# Side-chain swaps in an antibody Fv against a SirA family protein

A loop tyrosine, with a pair of arginines on one side and a histidine on the other, marked the site studied on a SirA family protein from Pasteurellaceae. The binder was an antibody Fv. All structures and binding effects described here were computed, and none was measured.

Target: MPVLDLRRYHCPIPLLMTKDALEKLAKGHYLEIQFGNTSAVKDFEVLCKEMGYRIISCKKLTALNGQIEYEMKISN

Starting design: VH: QVKLQQSGAEFVKAGASVKLSCKTSGYSFNLQVIHWVKQSPGQGLEWIGEIIPLVNKVNYNQKFKGKATLTVDKSSSTAYMHLNSLTSEDSAVYYCTSRVTPGYSWGQGTTVTVSS VL: DIELTQSPLSLPVSLGDQASISCTSSQSFLQNDGGTDIHWYLQKPGQSPKLLIYTVSNRASGVPDRFSGSGSGTDFTLKISRVEAADLGIYFCSQESRYTVTFGGGTKLEIK

In silico complex, binder last:
């Protein structure tokens, strides 16, 4: 399953790319995104709630540099 | 799967400019980040820069600022690289790549040959 | 400005040998701010580079398990447990940090 890797980018790019991907997400399908410490989990939660998408999971990961990253799975 | 089709070989004189194209298919253009990479004869790879089509934002390797200009045409899902003021040092194979995790797709490369 | 130094530049082997390729970064990734990854590519003669290993140790789809990656800090290694003819070519490491990408100079894996 492809993962949208947003870790290298600052606001607003991660949210804009996620919004664009969600607008194209078919019903019954999932979007997975990875984002880093320059993005806030709450911002994606707000985006999903406003657009009517469900967050299935949000896992914390430890990156190569020891910083916290996230992998979020979103359903339509 | 993303496919990248690059424009054909270029044979140009020193001092001229060239515009290379990279047409993508098989995945949403706005969800890609298009990178350009130079490979000189017998040499390694040099990253030129990247373009984020959704927001039309370009990040350059400082070495290539002023030499390369990256653009996109969203309606045709095509990325472009313009190289100016060509010298023999610009003779190389140029690749476009698309970052789609977990695999990266590479175009077939475009050879640019600069003659004096 | 992160530099990646590969060693050796040329690695002659016999088929069936184990091979080991080193990639050393001028800066520790433990100190970087942002998403930093180390990747490995193979470029076979006449072909575009192909991803082998992403994020230090993860094999890309279709890559045999005789390829393995490891490392931390500044030192990263690609190992091939049993070299086959299809493995010959030039190996590149790369790093990706926020808004920059760097490649190593390459290691040519060739027959003795």
């Amino acid at each position: 399953m492809p993962v949208l890797d947003l870790r290298r980018y600052h606001c607003p790019i991660p949210l804009l790319m996620t919004k664009d991907a969600l607008e194209k997400l078919a019903k019954g399908h999932y979007l997975e995104i990875q984002f880093g410490n320059t993005s806030a989990v709450k911002d994606f939660e707000v985006l999903c709630k406003e657009m009517g998408y469900r967050i299935i999971s949000c896992k914390k990961l430890t990156a190569l540099n020891g910083q916290i990253e996230y992998e979020m799975k979103i359903s339509n | 799967q993303v496919k990248l089709q690059q424009s054909g070989a270029e044979f140009v004189k020193a001092g001229a400019s060239v515009k290379l194209s990279c047409k993508t298919s098989g995945y949403s253009f706005n969800l890609q980040v298009i990178h350009w990479v130079k490979q000189s004869p017998g040499q390694g790879l040099e990253w030129i820069g990247e373009i984020i089509p959704l927001v039309n934002k370009v990040n350059y390797n400082q070495k290539f600022k002023g030499k390369a200009t990256l653009t996109v045409d969203k309606s045709s899902s095509t990325a472009y690289m313009h190289l100016n003021s060509l010298t023999s040092e610009d003779s190389a194979v140029y690749y476009c790549t698309s970052r789609v995790t977990p695999g990266y797709s590479w175009g077939q490369g475009t050879t640019v040959t600069v003659s004096s | 400005d992160i530099e990646l130094t590969q060693s050796p530049l040329s690695l002659p082997v016999s088929l069936g040998d184990q091979a080991s390729i080193s990639c050393t970064s001028s800066q520790s990734f433990l100190q970087n701010d942002g998403g930093t990854d180390i990747h490995w590519y193979l470029q076979k003669p006449g072909q575009s580079p192909k991803l082998l290993i992403y994020t230090v140790s993860n094999r890309a789809s279709g890559v045999p398990d005789r390829f393995s990656g490891s490392g931390s800090g500044t030192d990263f290694t690609l190992k091939i447990s049993r070299v086959e003819a299809a493995d010959l070519g030039i190996y590149f490491c790369s790093q990706e940090s926020r808004y920059t990408v760097t490649f190593g100079g390459g290691t040519k894996l060739e027959i003795k």

Residues were numbered sequentially along each chain. In the starting model, the heavy chain met the target's helical stretch from I13 to K24, both chains met its D5–H10 segment, and the light chain reached target L64. Each mutant was compared with the working design, the best one up to that point.

(1) The first mutant combined heavy-chain K57Y and R99E with light-chain R98Y. The original residues had, respectively, packed against target I13, formed a salt bridge with D5 and hydrogen-bonded to H10. The mutant ranked worse, and its placement on the target was uncertain. A glutamate facing D5 may have been repelled, but no swap was tested alone.

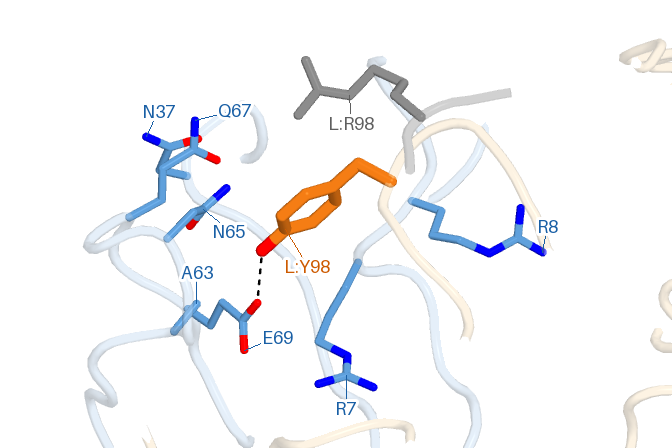
Light-chain R98Y with target R7, R8 and N37, showing the old side chain in gray, the new one in orange and target residues in blue. Here and below, any dashes link polar atoms that lie close in one sampled model; some don't hold up in repeat predictions, and the text doesn't count them.

(2) Heavy-chain V33R replaced a valine that rested against target Y9. It was predicted to bind far worse, and no reliable binding arrangement emerged. Arginine was probably too long for the space and may have been repelled by target R8.

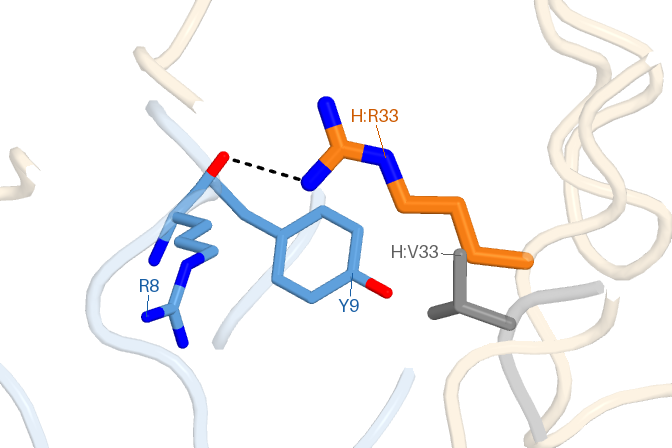
Heavy-chain V33R with target R8 and Y9.

(3) Light-chain D33K reversed the charge of a residue that only grazed target N37. The ranking was essentially unchanged. The lysine made no lasting contact, so charge seemed to matter little there.

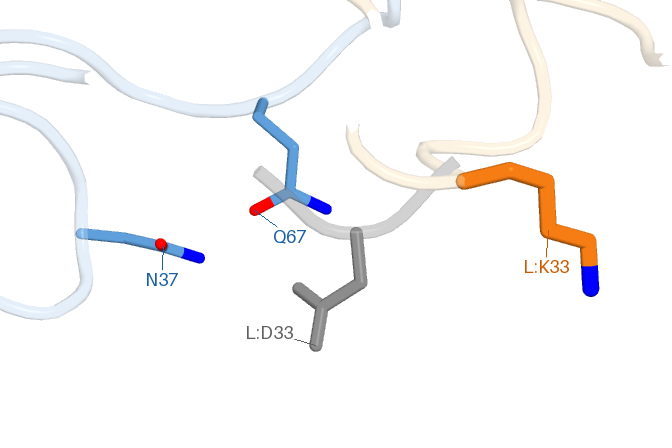
Light-chain D33K with target N37 and Q67.

(4) Light-chain G34Q added a side chain where glycine had no stable target contact. This mutant ranked about level with the working design. The glutamine also failed to engage the target.

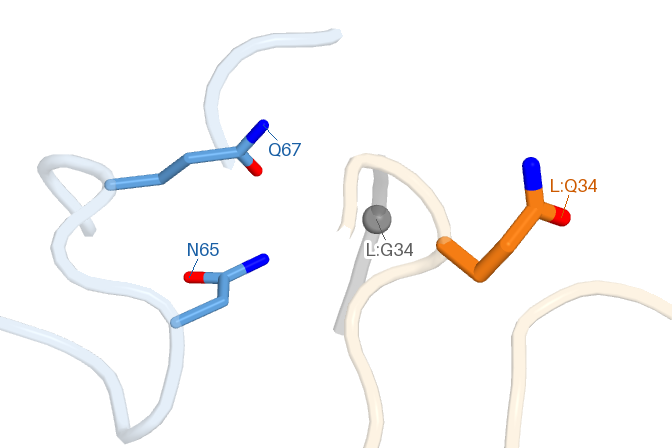
Light-chain G34Q with target N65 and Q67.

(5) Heavy-chain V33T changed the valine packed against target Y9. The mutant was predicted to bind better and became the working design. Threonine hydrogen-bonded to Y9, and the gain probably came from adding a hydroxyl while keeping valine's compact shape. Elsewhere, heavy-chain L31 gained packing against target M17, light-chain E96 formed a salt bridge with R8, and light-chain R98 hydrogen-bonded to the R7 backbone.

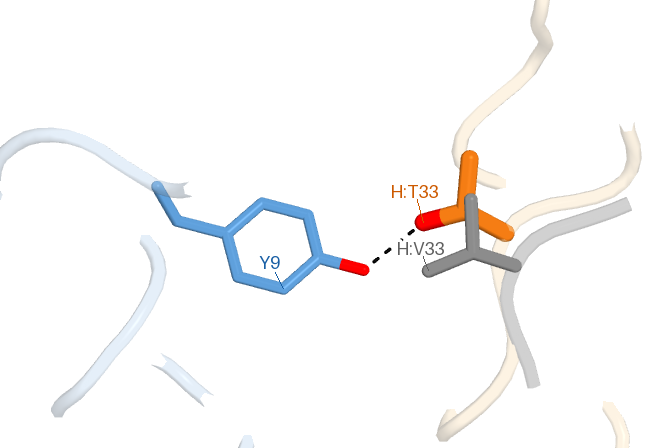
Heavy-chain V33T with target Y9.

(6) Heavy-chain T33Q and V55I were combined with light-chain G35K. The threonine had bonded to target Y9, the valine had packed against I13, and the glycine had brushed R7, R8 and E69. The combination ranked far worse and could not be placed with confidence. Glutamine may have been too long beside Y9, or lysine unwelcome near the arginines.

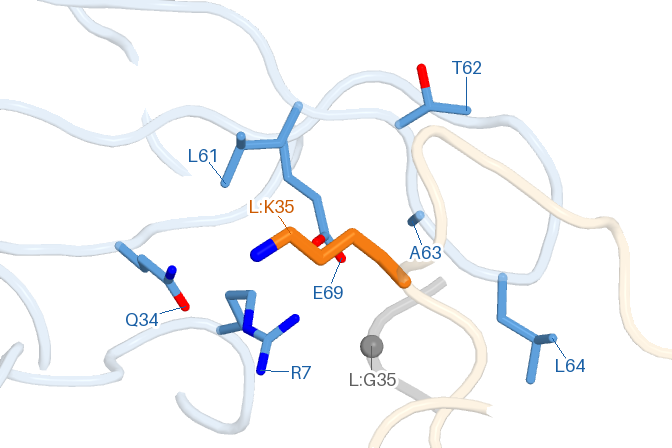
Light-chain G35K, laid onto the earlier design's pose, with target R7, L64 and E69.

(7) This mutant carried heavy-chain L31R and light-chain T36I and Y99H. The leucine had packed against target L4, M17, D20 and A21, the threonine had skimmed L64, and the tyrosine had rested on H10. Predicted binding was far worse, with no dependable pose. A charge in the leucine's mostly nonpolar surroundings was one possible cause.

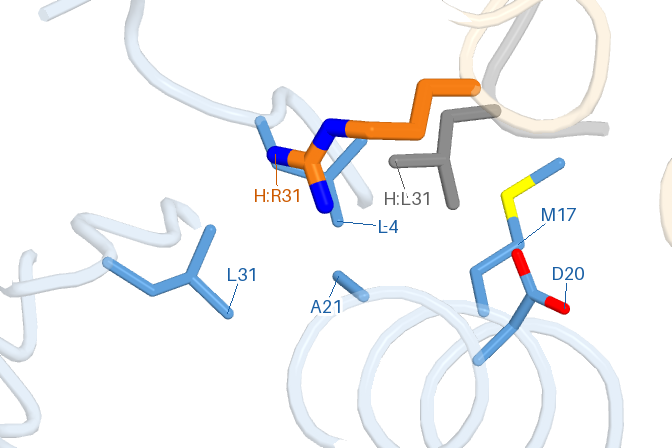
Heavy-chain L31R, laid onto the earlier design's pose, with target L4, M17, D20 and A21.

(8) Heavy-chain L31F changed the same leucine, alongside light-chain D33Q and G34D, whose original residues lightly touched target N65 and Q67. The mutant ranked far worse, and its orientation was unresolved. Since both light-chain positions had tolerated other swaps, crowding by the phenylalanine ring was a plausible but unproven explanation.

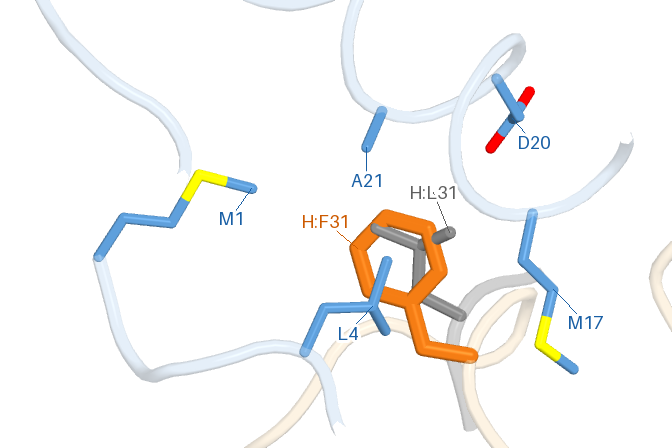
Heavy-chain L31F with target L4, M17, D20 and A21.

(9) Heavy-chain R99Q removed an arginine that formed a salt bridge with target D5 while lying near the like charges of R7 and R8. It was predicted to bind worse. Glutamine made only a hydrogen bond to D5, and light-chain R98 lost its bond to the R7 backbone. The salt bridge apparently outweighed the nearby repulsion.

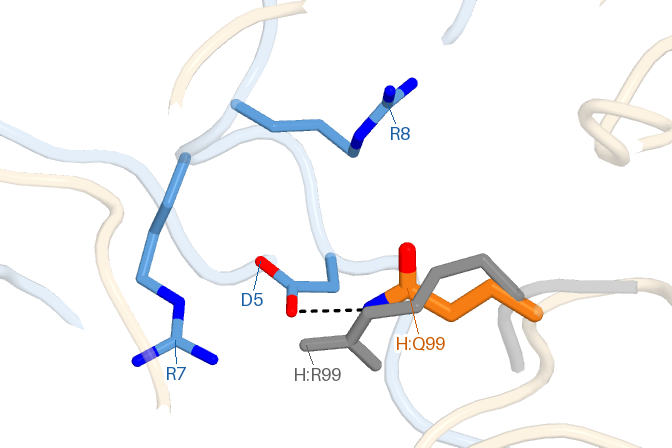
Heavy-chain R99Q with target D5, R7 and R8.

(10) Light-chain R98M replaced an arginine that bonded to the target R7 backbone and packed against R8 and H10. The ranking hardly moved. Methionine kept that packing and added T38, suggesting that a long uncharged side chain could serve equally well.

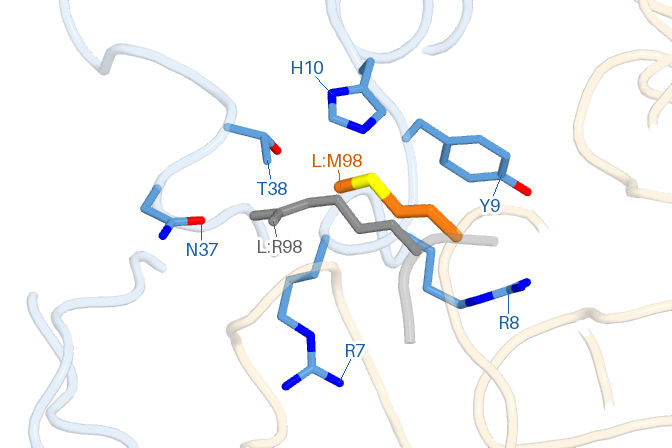
Light-chain R98M with target R7, R8, H10 and T38.

(11) Light-chain N32Q, D33L and Y99F were made together. Beforehand, N32 had a backbone hydrogen bond to target N65, D33 grazed N37, N65 and Q67, and Y99 packed against H10. The mutant ranked worse. Q32 had no persistent contact, L33 only brushed target R7 and E69, and F99 kept little contact with H10. Light-chain D37 also lost its salt bridge with R7 and light-chain V56 its packing on L64, so a broader loosening probably contributed.

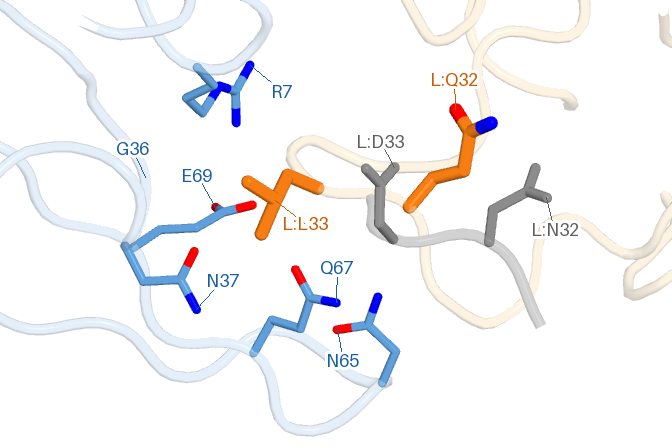
Light-chain D33L and N32Q with target R7, N65, Q67 and E69, the old binder laid onto the new pose.

(12) Heavy-chain N30Q and L54Y were joined by light-chain T36Y. The leucine had packed against target L16, M17 and D20, while the asparagine lightly touched the same helix and the threonine skimmed L64. This mutant was predicted to bind far worse and had no well-defined pose. All the swaps added bulk, and any of them could have crowded the interface.

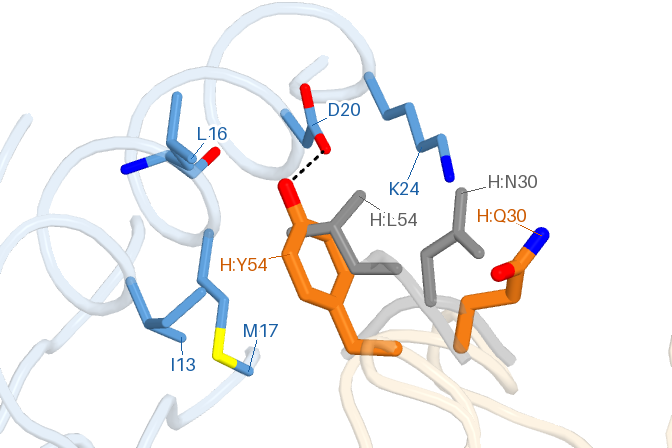
Heavy-chain L54Y and N30Q with target L16, M17, D20 and K24.

(13) Heavy-chain P102K replaced a proline with no sustained target contact. It ranked about the same and was not kept. The lysine also stayed clear of the target, although light-chain G34 gained a backbone hydrogen bond to Q67.

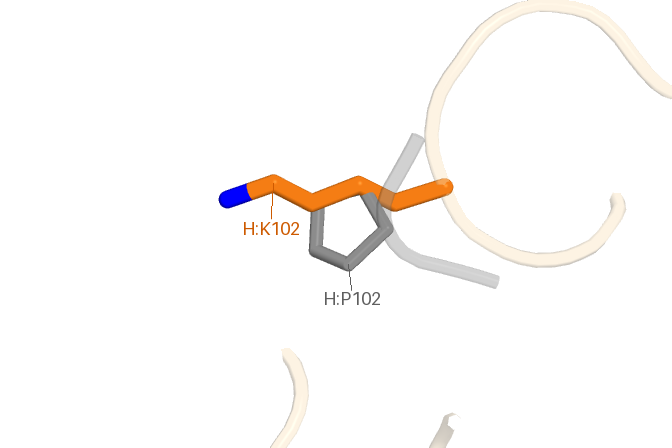
Heavy-chain P102K, with no target residue close enough to be drawn.

(14) Heavy-chain T33P removed the threonine bonded to target Y9. The mutant ranked far worse, without a trustworthy pose. Proline lacks the hydroxyl, but so did the better-tolerated valine, so backbone distortion was the likelier cause.

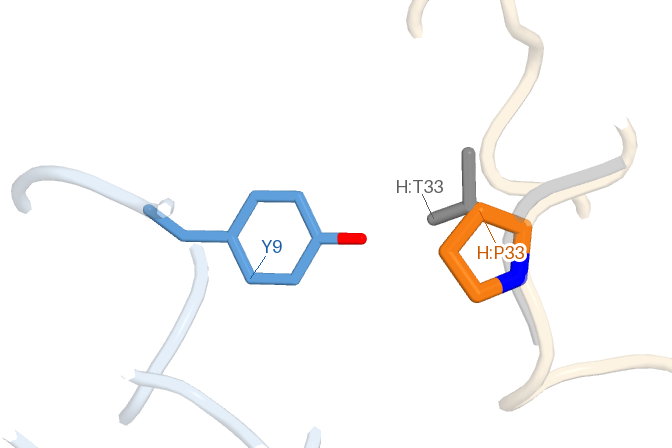
Heavy-chain T33P with target Y9.

(15) Heavy-chain P102K was next combined with light-chain N32I and Y99D. The proline had no steady contact, the asparagine's backbone bonded to target N65, and the tyrosine packed against H10. Predicted binding was better, and all three swaps entered the working design. Light-chain D99 hydrogen-bonded to H10, I32 kept the backbone bond, and heavy-chain K102 grazed target D5 and Q34. Heavy-chain V100 gained a backbone-to-backbone bond with D5 and T101 packed against target P2, while light-chain E96 lost packing on R8. Aspartate is a good partner for histidine and may have helped, but its contribution was not isolated.

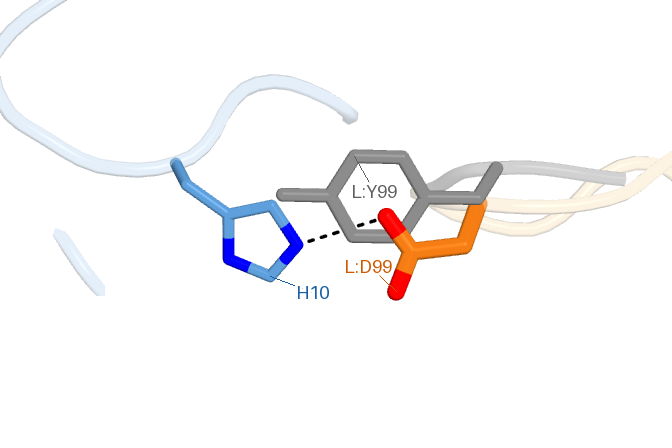
Light-chain Y99D with target H10.

(16) Light-chain G35Y replaced a glycine in faint contact with target R7 and R8. It ranked better and was carried forward. The tyrosine packed against both arginines, and heavy-chain R99 and light-chain R98 gained hydrogen bonds involving backbone atoms, to target D5 and R8 respectively. The ring probably filled open space with a flat surface, which suits arginine side chains.

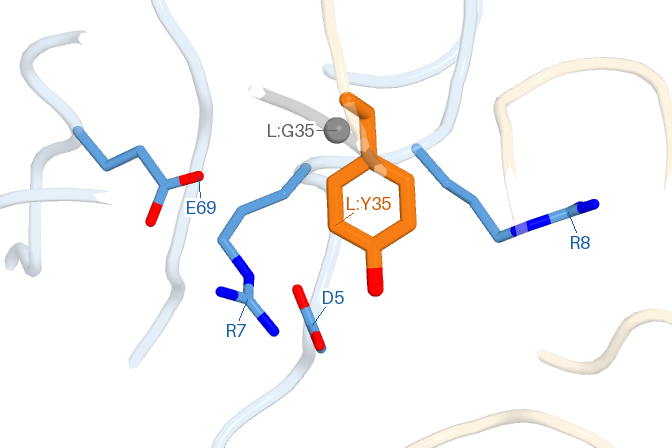
Light-chain G35Y with target D5, R7, R8 and E69.

(17) Light-chain D33E lengthened an aspartate that by then hydrogen-bonded to target Q67. Predicted binding stayed about the same, and the swap was not adopted. Glutamate only brushed N65 and Q67, suggesting that the bond had contributed little.

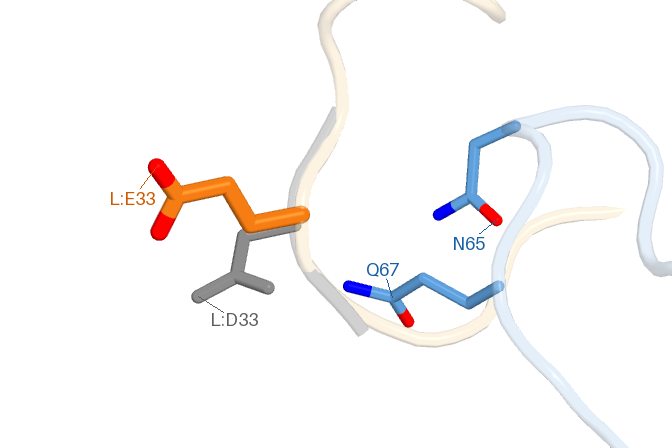
Light-chain D33E with target N65 and Q67.

The best design overall was mutant 16, carrying heavy-chain V33T and P102K and light-chain N32I, G35Y and Y99D. It ranked far better than the starting design, and its predicted interface was moderately confident.

Final design: VH: QVKLQQSGAEFVKAGASVKLSCKTSGYSFNLQTIHWVKQSPGQGLEWIGEIIPLVNKVNYNQKFKGKATLTVDKSSSTAYMHLNSLTSEDSAVYYCTSRVTKGYSWGQGTTVTVSS VL: DIELTQSPLSLPVSLGDQASISCTSSQSFLQIDGYTDIHWYLQKPGQSPKLLIYTVSNRASGVPDRFSGSGSGTDFTLKISRVEAADLGIYFCSQESRDTVTFGGGTKLEIK

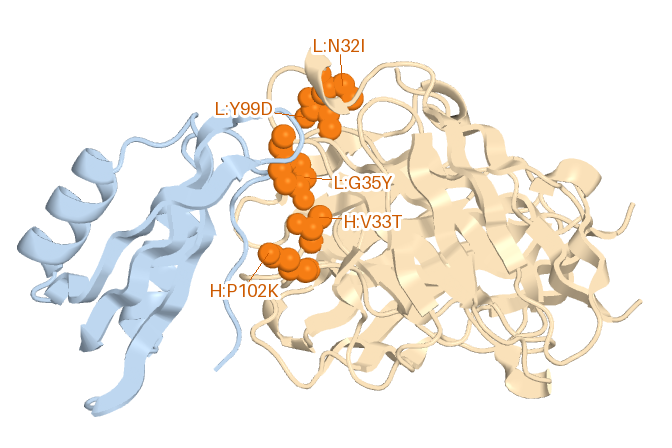
The final complex, with the target in pale blue, the binder in pale orange and side chains that differ from the start as orange spheres.

Overall, the predictions favored close matching of the target's D5–H10 segment: a compact hydroxyl side chain at heavy-chain 33 for Y9, arginine at heavy-chain 99 for D5, and tyrosine at light-chain 35 against R7 and R8. Heavy-chain E50 and light-chain D37 and E96 supplied salt bridges to those arginines, though they were never varied. At target H10, arginine or methionine suited light-chain 98, and aspartate at light-chain 99 belonged to a favored combination. Leucines at heavy-chain 31 and 54 covered the target helix, and larger replacements ranked far worse, although only in combined mutants. Light-chain 33 and 34 and heavy-chain 102 tolerated the single swaps tried. The predictions argued most directly against arginine or proline at heavy-chain 33 and against removing the positive charge facing target D5.